# Antibody recognition of a YolD-like protein

The target is a YolD-like family protein from Bacillaceae.

Target sequence: MNELCQQLSMWIEEKQPVRVKTNQGEEVVLPIKLYQEARKLFVYNRQMRLMNIPLDRIISVEPTRIIGSFDRRGEETMVHTR

Starting antibody Fv, with heavy (HC) and light (LC) chains each numbered sequentially: VH: QVQLQESGPGLVKPSETLSLTCTVSGFSSDDDFYHWVRQAPGKGLEWLGVIAPDGLTFYNTPFTSRLTISVDTSKNQFSLKLSSVTAADTAVYYCARQDEETITHWGQGTLVTVSS VL: EIVLTQSPDFQSVTPKEKVTITCRASQSIGDQLHWYQQKPDQSPKLLIKHASTLLSGIPSRFSGSGSGTDFTLTINSLEAEDAATYYCQQNYETPQTFGQGTKLEIK

Co-folded model of the target and the binder:
Amino acid sequence: MNELCQQLSMWIEEKQPVRVKTNQGEEVVLPIKLYQEARKLFVYNRQMRLMNIPLDRIISVEPTRIIGSFDRRGEETMVHTR
Amino acid sequence: QVQLQESGPGLVKPSETLSLTCTVSGFSSDDDFYHWVRQAPGKGLEWLGVIAPDGLTFYNTPFTSRLTISVDTSKNQFSLKLSSVTAADTAVYYCARQDEETITHWGQGTLVTVSS
Amino acid sequence: EIVLTQSPDFQSVTPKEKVTITCRASQSIGDQLHWYQQKPDQSPKLLIKHASTLLSGIPSRFSGSGSGTDFTLTINSLEAEDAATYYCQQNYETPQTFGQGTKLEIK
Repeated sequence: MNELCQQLSMWIEEKQPVRVKTNQGEEVVLPIKLYQEARKLFVYNRQMRLMNIPLDRIISVEPTRIIGSFDRRGEETMVHTR
Repeated sequence: QVQLQESGPGLVKPSETLSLTCTVSGFSSDDDFYHWVRQAPGKGLEWLGVIAPDGLTFYNTPFTSRLTISVDTSKNQFSLKLSSVTAADTAVYYCARQDEETITHWGQGTLVTVSS
Repeated sequence: EIVLTQSPDFQSVTPKEKVTITCRASQSIGDQLHWYQQKPDQSPKLLIKHASTLLSGIPSRFSGSGSGTDFTLTINSLEAEDAATYYCQQNYETPQTFGQGTKLEIK
């Protein structure tokens, strides 16, 4: 768990999008703030929402190259959506 | 130890912009999430929005076109601007800071009255 | 948007009685439900975080329970100083929201 927290802290500083896998599925997010004592991760999802993920639900986290999918309004990045 | 203090005009005319500043003491204004919450007289708490440590902002849906939250780290302040106000915007406005994930530090609140 | 619905809106209570306030979320929010107390002319004060974790300095007569969509704040033996308005709040996702409030008064 300390290793996950160290990785998340690094990815937050690098502004590195990550793929978070939980028992409910997986999601690409931008990690913003880690609360180690509360065991919570605040992230920005692709729908432009700030979300709060419990560390206890995280199965795995890995970096991803999806960068241009995050914007502040959720509508500007999806130029060619169907 | 941590102090948040709202400041700004207590009276704003309809159609004008309500502008408030929160001065932060004891912490840097970009070290966590900072919120604006308001409470109309006799009504409940209404979450307005939040500014993240990296400057990203998130607003409550009814306010997305009228509300701007910003930070000035050199002055250790963050601010609220609400455009095109009406009497419905009369409220006590609170600034607040997260600590350990939850909102635990609140300013004392400042009443803003929208009236001609 | 996640709507939090509190019940009751208002309750007049006798000291030393047990009081139960409920908060229902319109979708599952795990344990991301927090309770605030607001006395007249004061700022809100956080009582309970994560549905059931009592903050330091809060009297043990306060407790919280629940997860998912249904949450409860309990005051096991009401004191006169507990007359206040109580709000639930979620920070699971933005927009963050408060319940409409529950006002407790002393008979």

All structures and binding changes described here are computed predictions, not laboratory measurements.

## CDR-H2 and the light-chain loops

Round 1 tests HC L56D/F58L. HC Leu56 rests against target Arg72, and HC Phe58 against target Tyr44, Arg49 and Leu50. Swapped into the starting design, the pair severely impairs predicted binding, so the start remains the baseline. The variant has no reliable modelled placement. Lost nonpolar packing is a plausible cause, though either substitution could be responsible.

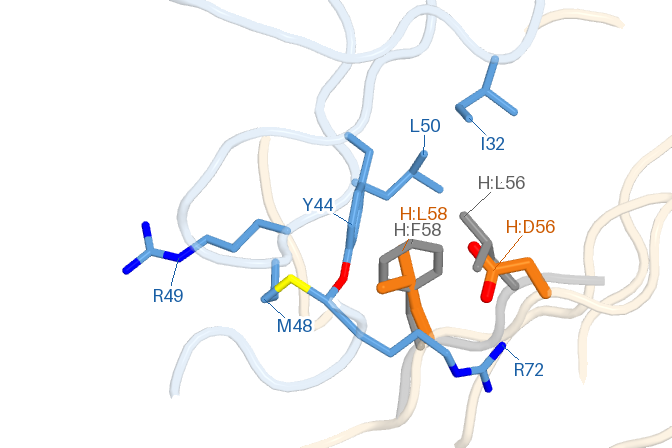
HC L56D/F58L laid onto the earlier pose near target Tyr44, Arg49, Leu50 and Arg72, with old side chains gray, new ones orange and target residues blue. Here and below, any dashes link polar atoms that lie close in one sampled model; a bond that most other predictions lack is treated as absent in the text.

Round 2 tests HC G55T/LC G30T. HC Gly55 has no lasting target contact, and LC Gly30 only grazes target Arg57. Predicted affinity is greatly improved, and the pair enters the baseline. LC Thr30 now lies against target Arg57, while HC Thr55 still has no regular partner. The added packing may explain the gain, but replacing either glycine could also stiffen its loop.

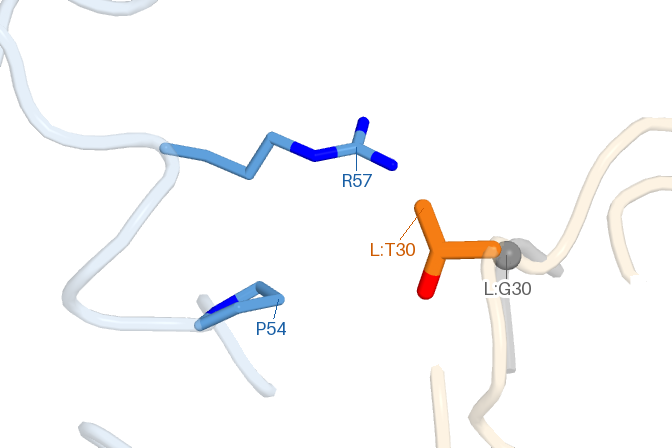
LC G30T beside target Pro54 and Arg57.

Round 3 tests HC Y59W/LC Y92F. HC Tyr59 brushes target Arg73, while LC Tyr92 leans on target Met51 and shares a backbone hydrogen bond with target Asn52. The pair is strongly unfavorable for predicted binding and is dropped. LC Phe92 keeps the backbone bond but loses Met51. HC Trp59 gains packing with target Arg72 and Arg73, as does HC Glu101 with target Ala38. These additions may fail to repay the lost contact, or the larger tryptophan ring may carry its own cost.

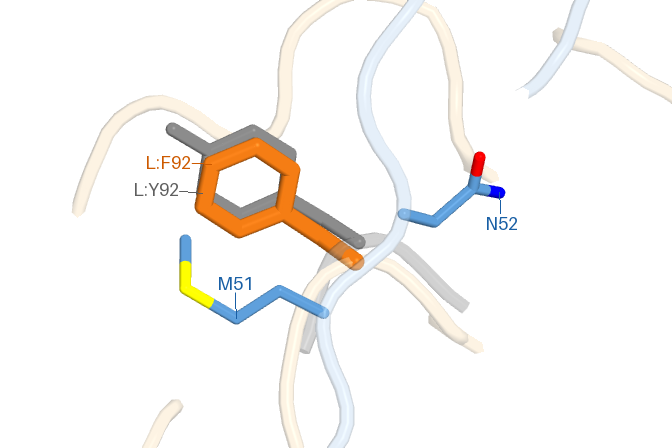
LC Y92F beside target Met51 and Asn52.

## CDR-H3 and the surface around target Tyr35

Round 4 tests HC E100I, replacing a glutamate close to the like charge of target Glu37. The predicted effect on binding is highly detrimental, and the baseline stands. No dependable complex emerges. Removing a repulsion might be expected to help, so the loss suggests that this position needs a polar side chain or tolerates a branched, hydrophobic one poorly.

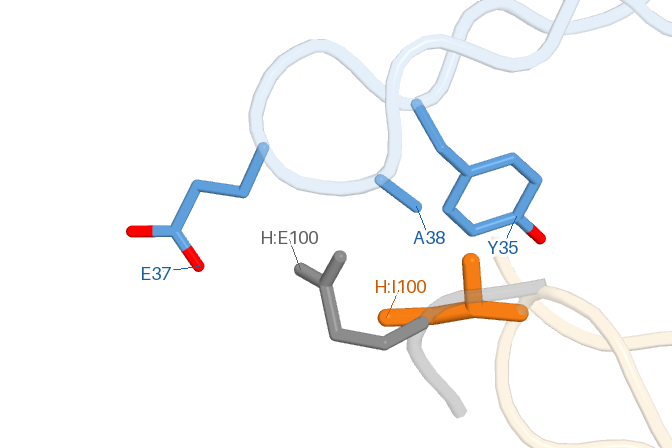
HC E100I beside target Tyr35, Glu37 and Ala38.

Round 5 tests HC D30E/Q98Y. HC Asp30 just reaches target Lys33, and HC Gln98 hydrogen-bonds to target Tyr35. Placed in the baseline, the pair sharply weakens predicted binding and is discarded. The modelled arrangement is too uncertain to assign contacts. A rigid ring may not fit where the glutamine amide bonds, although the longer acid at HC position 30 could contribute.

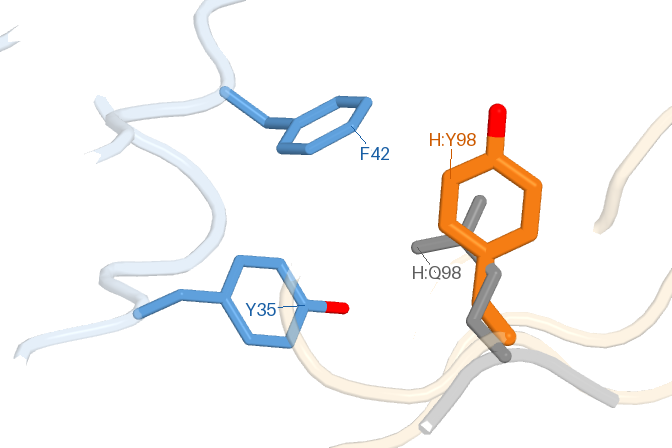
HC Q98Y laid onto the earlier pose near target Tyr35 and Phe42.

Round 6 tests HC E101Q/LC T30Q. HC Glu101 lies against target Tyr35, Lys40 and Phe42 and hydrogen-bonds to target Asn52, while LC Thr30 contacts target Arg57. Predicted affinity is much reduced, and neither substitution is kept. With no trustworthy geometry for the variant, the cause stays open: it could be the amide at HC position 101 or the loss of the compact LC threonine.

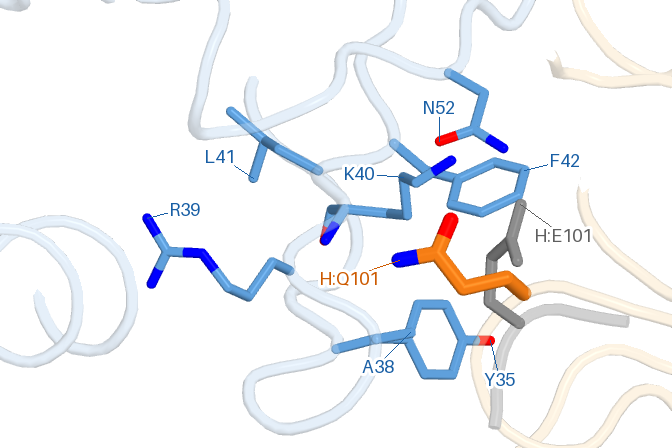
HC E101Q laid onto the earlier pose near target Tyr35, Lys40, Phe42 and Asn52.

## The strands bearing target Lys40 and Asn52

Round 7 tests LC Q32N/Q96Y. LC Gln32 packs against and hydrogen-bonds to target Lys40 and Asn52, also bonding to the latter's backbone. LC Gln96 has no consistent contact. The pair is favorable for predicted binding and joins the baseline.

LC Asn32 keeps the hydrogen bonds but no longer packs against Lys40, and LC Tyr96 skims target Phe42 and Leu50. Elsewhere, HC Asp31 trades its backbone bond to target Lys33 for a salt bridge, and HC Glu100 replaces HC Asp32 at target Tyr35. A shorter amide may make the same bonds at less cost in flexibility, but the new ring may matter too.

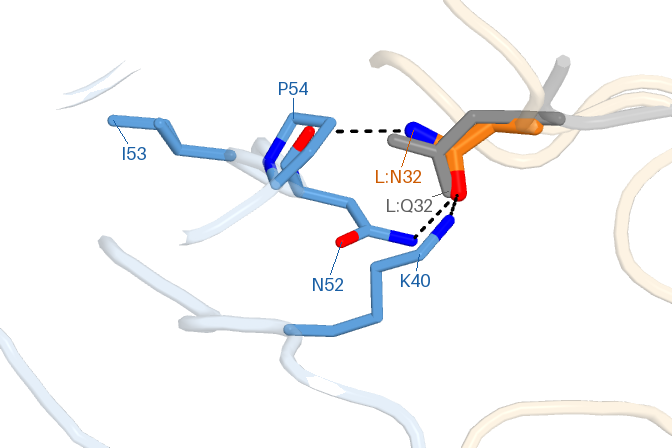
LC Q32N beside target Lys40, Asn52 and Pro54.

Round 8 tests HC D31Q/LC N32I. HC Asp31 forms the salt bridge with target Lys33, and LC Asn32 bonds to target Lys40 and Asn52. The predicted effect on binding is about neutral, so the baseline is retained. HC Gln31 hydrogen-bonds to Lys33, while LC Ile32 packs against target Lys40, Asn52 and Pro54. Nonpolar contact may compensate for the lost polar bonds, or the two substitutions may offset each other.

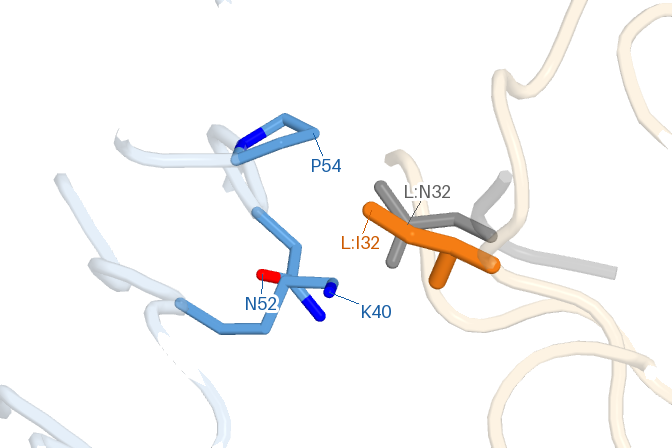
LC N32I beside target Lys40, Asn52 and Pro54.

Round 9 tests HC E101S. The glutamate now rests against target Tyr35, Ala38 and Phe42. Introduced into the baseline, the substitution boosts predicted binding and is carried forward. HC Ser101 contacts target Tyr35, Lys40 and Phe42. HC Asp32 takes Tyr35 back from HC Glu100, and HC Asp31 returns to its backbone bond with target Lys33. A small polar group probably fits this aromatic surface without the cost of burying a charge. Charge loss alone is therefore an unlikely explanation for round 6.

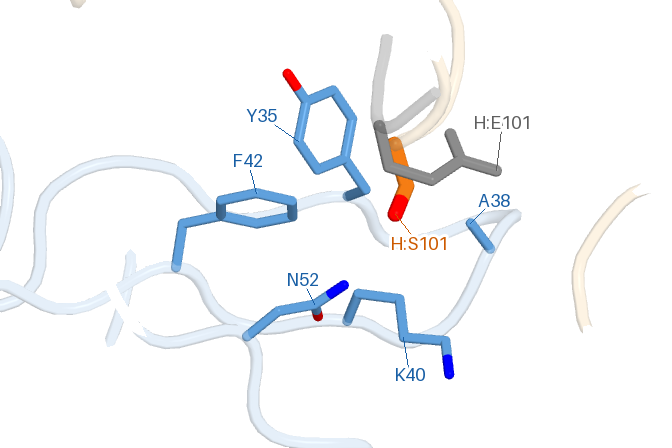
HC E101S beside target Tyr35, Ala38, Lys40 and Phe42.

Round 10 tests LC D31W/T94D. LC Asp31 forms a salt bridge with target Lys40, while LC Thr94 touches target Leu50 and hydrogen-bonds to its backbone. Predicted affinity falls steeply, and the pair is set aside. LC Asp94 preserves the Leu50 contacts and adds a salt bridge and a backbone hydrogen bond to target Arg49. LC Trp31, however, only brushes target Arg57, and HC Ser101 also loses Lys40. Disengaging that lysine seems the likelier cause, though neither substitution is tested alone.

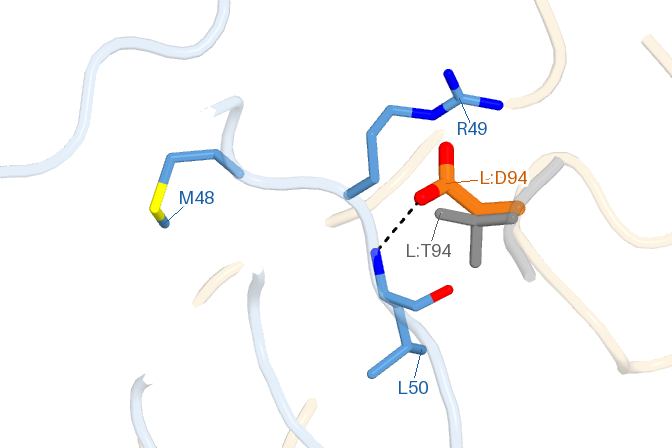
LC T94D beside target Met48, Arg49 and Leu50.

## The heavy-chain edges of the interface

Round 11 tests HC T57R, at a threonine with no persistent target contact. The substitution is roughly neutral for predicted binding and is not adopted. HC Arg57 meets target Gly74 and forms a salt bridge with target Glu75, but HC Asp31 and HC Asp32 lose their bonds to target Lys33 and Tyr35. Gains at one loop appear to be cancelled at another.

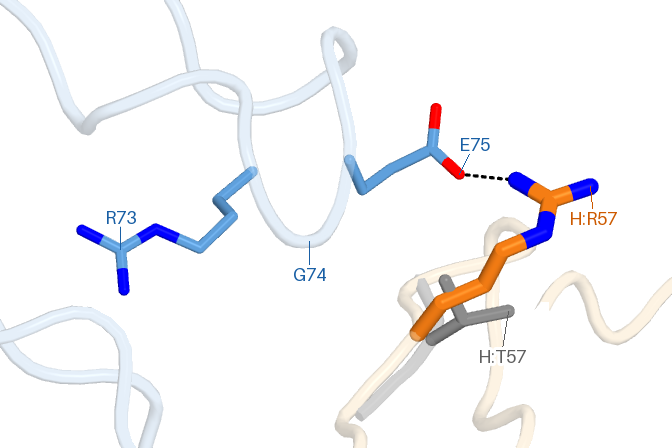
HC T57R beside target Arg73, Gly74 and Glu75.

Round 12 tests HC E100F/LC T30S. HC Glu100 now hydrogen-bonds to the backbone of target Ala38, and LC Thr30 sits against target Pro54 and Arg57. The predicted effect is strongly detrimental, leaving the baseline in place. The variant cannot be positioned with confidence. A phenylalanine side chain cannot make that bond, echoing the hydrophobic replacement in round 4, while serine lacks a methyl group that may support the threonine's packing.

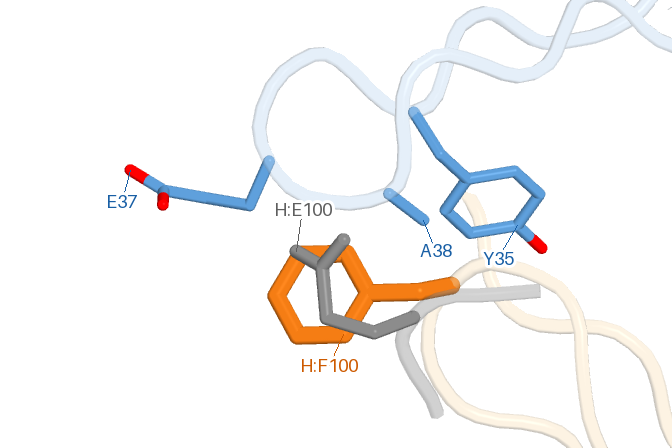
HC E100F laid onto the earlier pose near target Tyr35, Glu37 and Ala38.

Round 13 tests HC D54G, removing a side chain in marginal contact with target Lys15. Swapped into the baseline, it does not appreciably alter predicted binding and is not kept. HC Gly54 grazes target Arg73, and the aspartate seems to have contributed little. HC Glu100 also loses its bond to target Ala38, which suggests that this bond alone does not explain the preference for glutamate there.

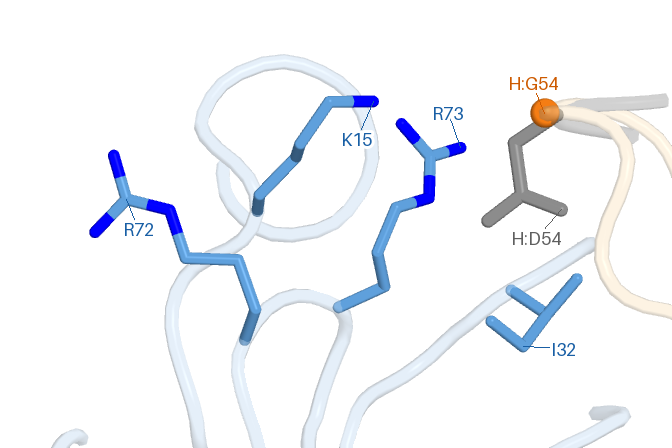
HC D54G beside target Lys15, Ile32, Arg72 and Arg73.

## The light chain at target Asn52

Round 14 tests LC N91D. The asparagine hydrogen-bonds to target Asn52 through both backbone and side chain. Predicted affinity is essentially unchanged, and the baseline stays. LC Asp91 keeps these bonds, although LC Tyr92 and LC Glu93 lose packing with target Met51 and Arg49, respectively. A similarly shaped hydrogen-bond acceptor apparently serves about as well.

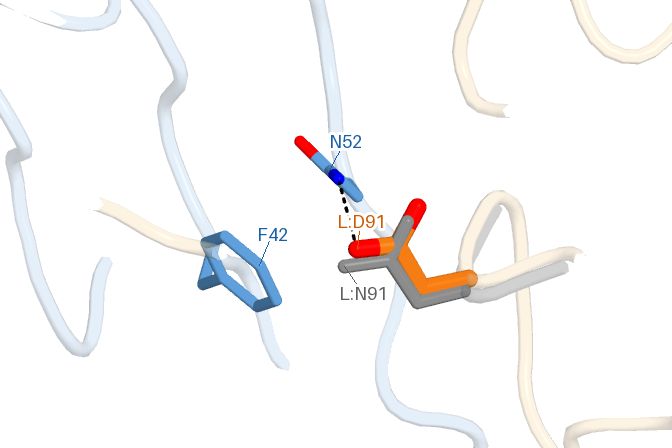
LC N91D beside target Phe42 and Asn52.

Round 15 tests LC D31G/N32R. LC Asp31 pairs with the charge of target Lys40, and LC Asn32 hydrogen-bonds to target Lys40 and Asn52. The pair is very unfavorable for predicted binding and is rejected. No well-defined complex is obtained. Removing an acid while adding a bulky cation probably makes this loop a poor partner for the lysine, consistent with round 10.

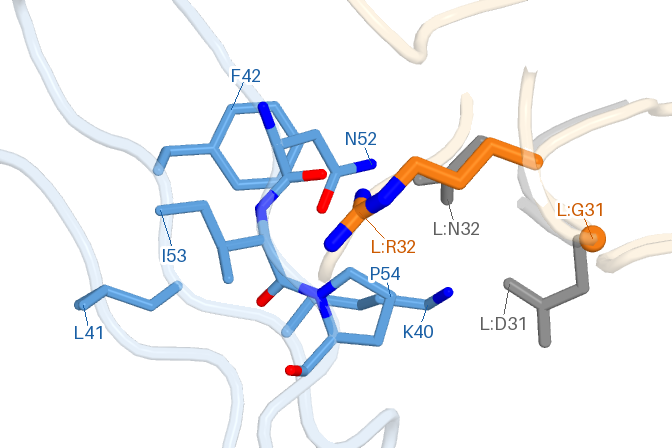
LC D31G/N32R laid onto the earlier pose near target Lys40, Phe42, Asn52 and Pro54.

## The interface as a whole

The best design is the baseline from round 9, carrying HC G55T/E101S and LC G30T/Q32N/Q96Y. Its interface is confidently modelled, and its predicted binding is far better than that of the start.

Final sequence: VH: QVQLQESGPGLVKPSETLSLTCTVSGFSSDDDFYHWVRQAPGKGLEWLGVIAPDTLTFYNTPFTSRLTISVDTSKNQFSLKLSSVTAADTAVYYCARQDESTITHWGQGTLVTVSS VL: EIVLTQSPDFQSVTPKEKVTITCRASQSITDNLHWYQQKPDQSPKLLIKHASTLLSGIPSRFSGSGSGTDFTLTINSLEAEDAATYYCQQNYETPYTFGQGTKLEIK

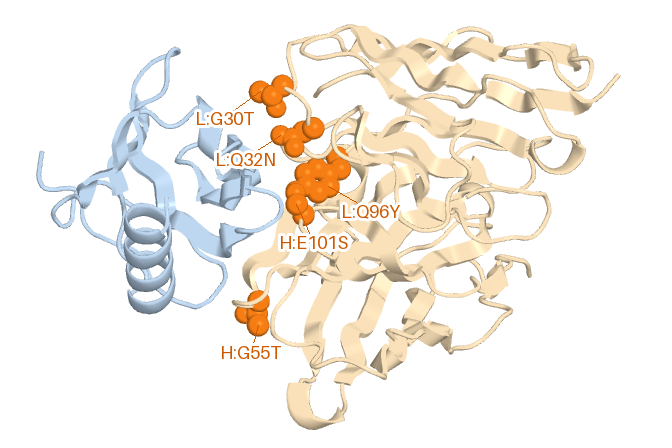
The final complex, with the target pale blue, the binder pale orange and side chains that differ from the start as orange spheres.

The predictions favor a binder that covers the target's strands with aromatic and compact polar side chains. HC Phe33 and HC Phe58 supply rings over target Ile32, Phe42, Tyr44 and Leu50, with nonpolar HC Leu56 alongside. Target Tyr35 takes hydrogen bonds from HC Asp32 and HC Gln98. The clearest preferences, drawn from single substitutions, are a small serine over glutamate at HC position 101 and glutamate over isoleucine at HC position 100.

On the light chain, the predictions favor an acid at position 31 facing target Lys40, threonine at 30 against target Pro54 and Arg57, and short hydrogen-bonding side chains at 32 and 91 around target Asn52, although isoleucine at 32 is tolerated in one pairing. LC Tyr92 and LC Thr94 bond to the target's backbone, while LC Glu93 pairs with target Arg49.

The same predictions argue against hydrophobic residues at HC position 100 and, on evidence from paired substitutions, against losing LC Asp31, enlarging HC Gln98 or stripping the packing from HC Leu56 and HC Phe58. An added salt bridge brings no predicted gain in the variants that also give up established contacts with target Tyr35 or Lys40.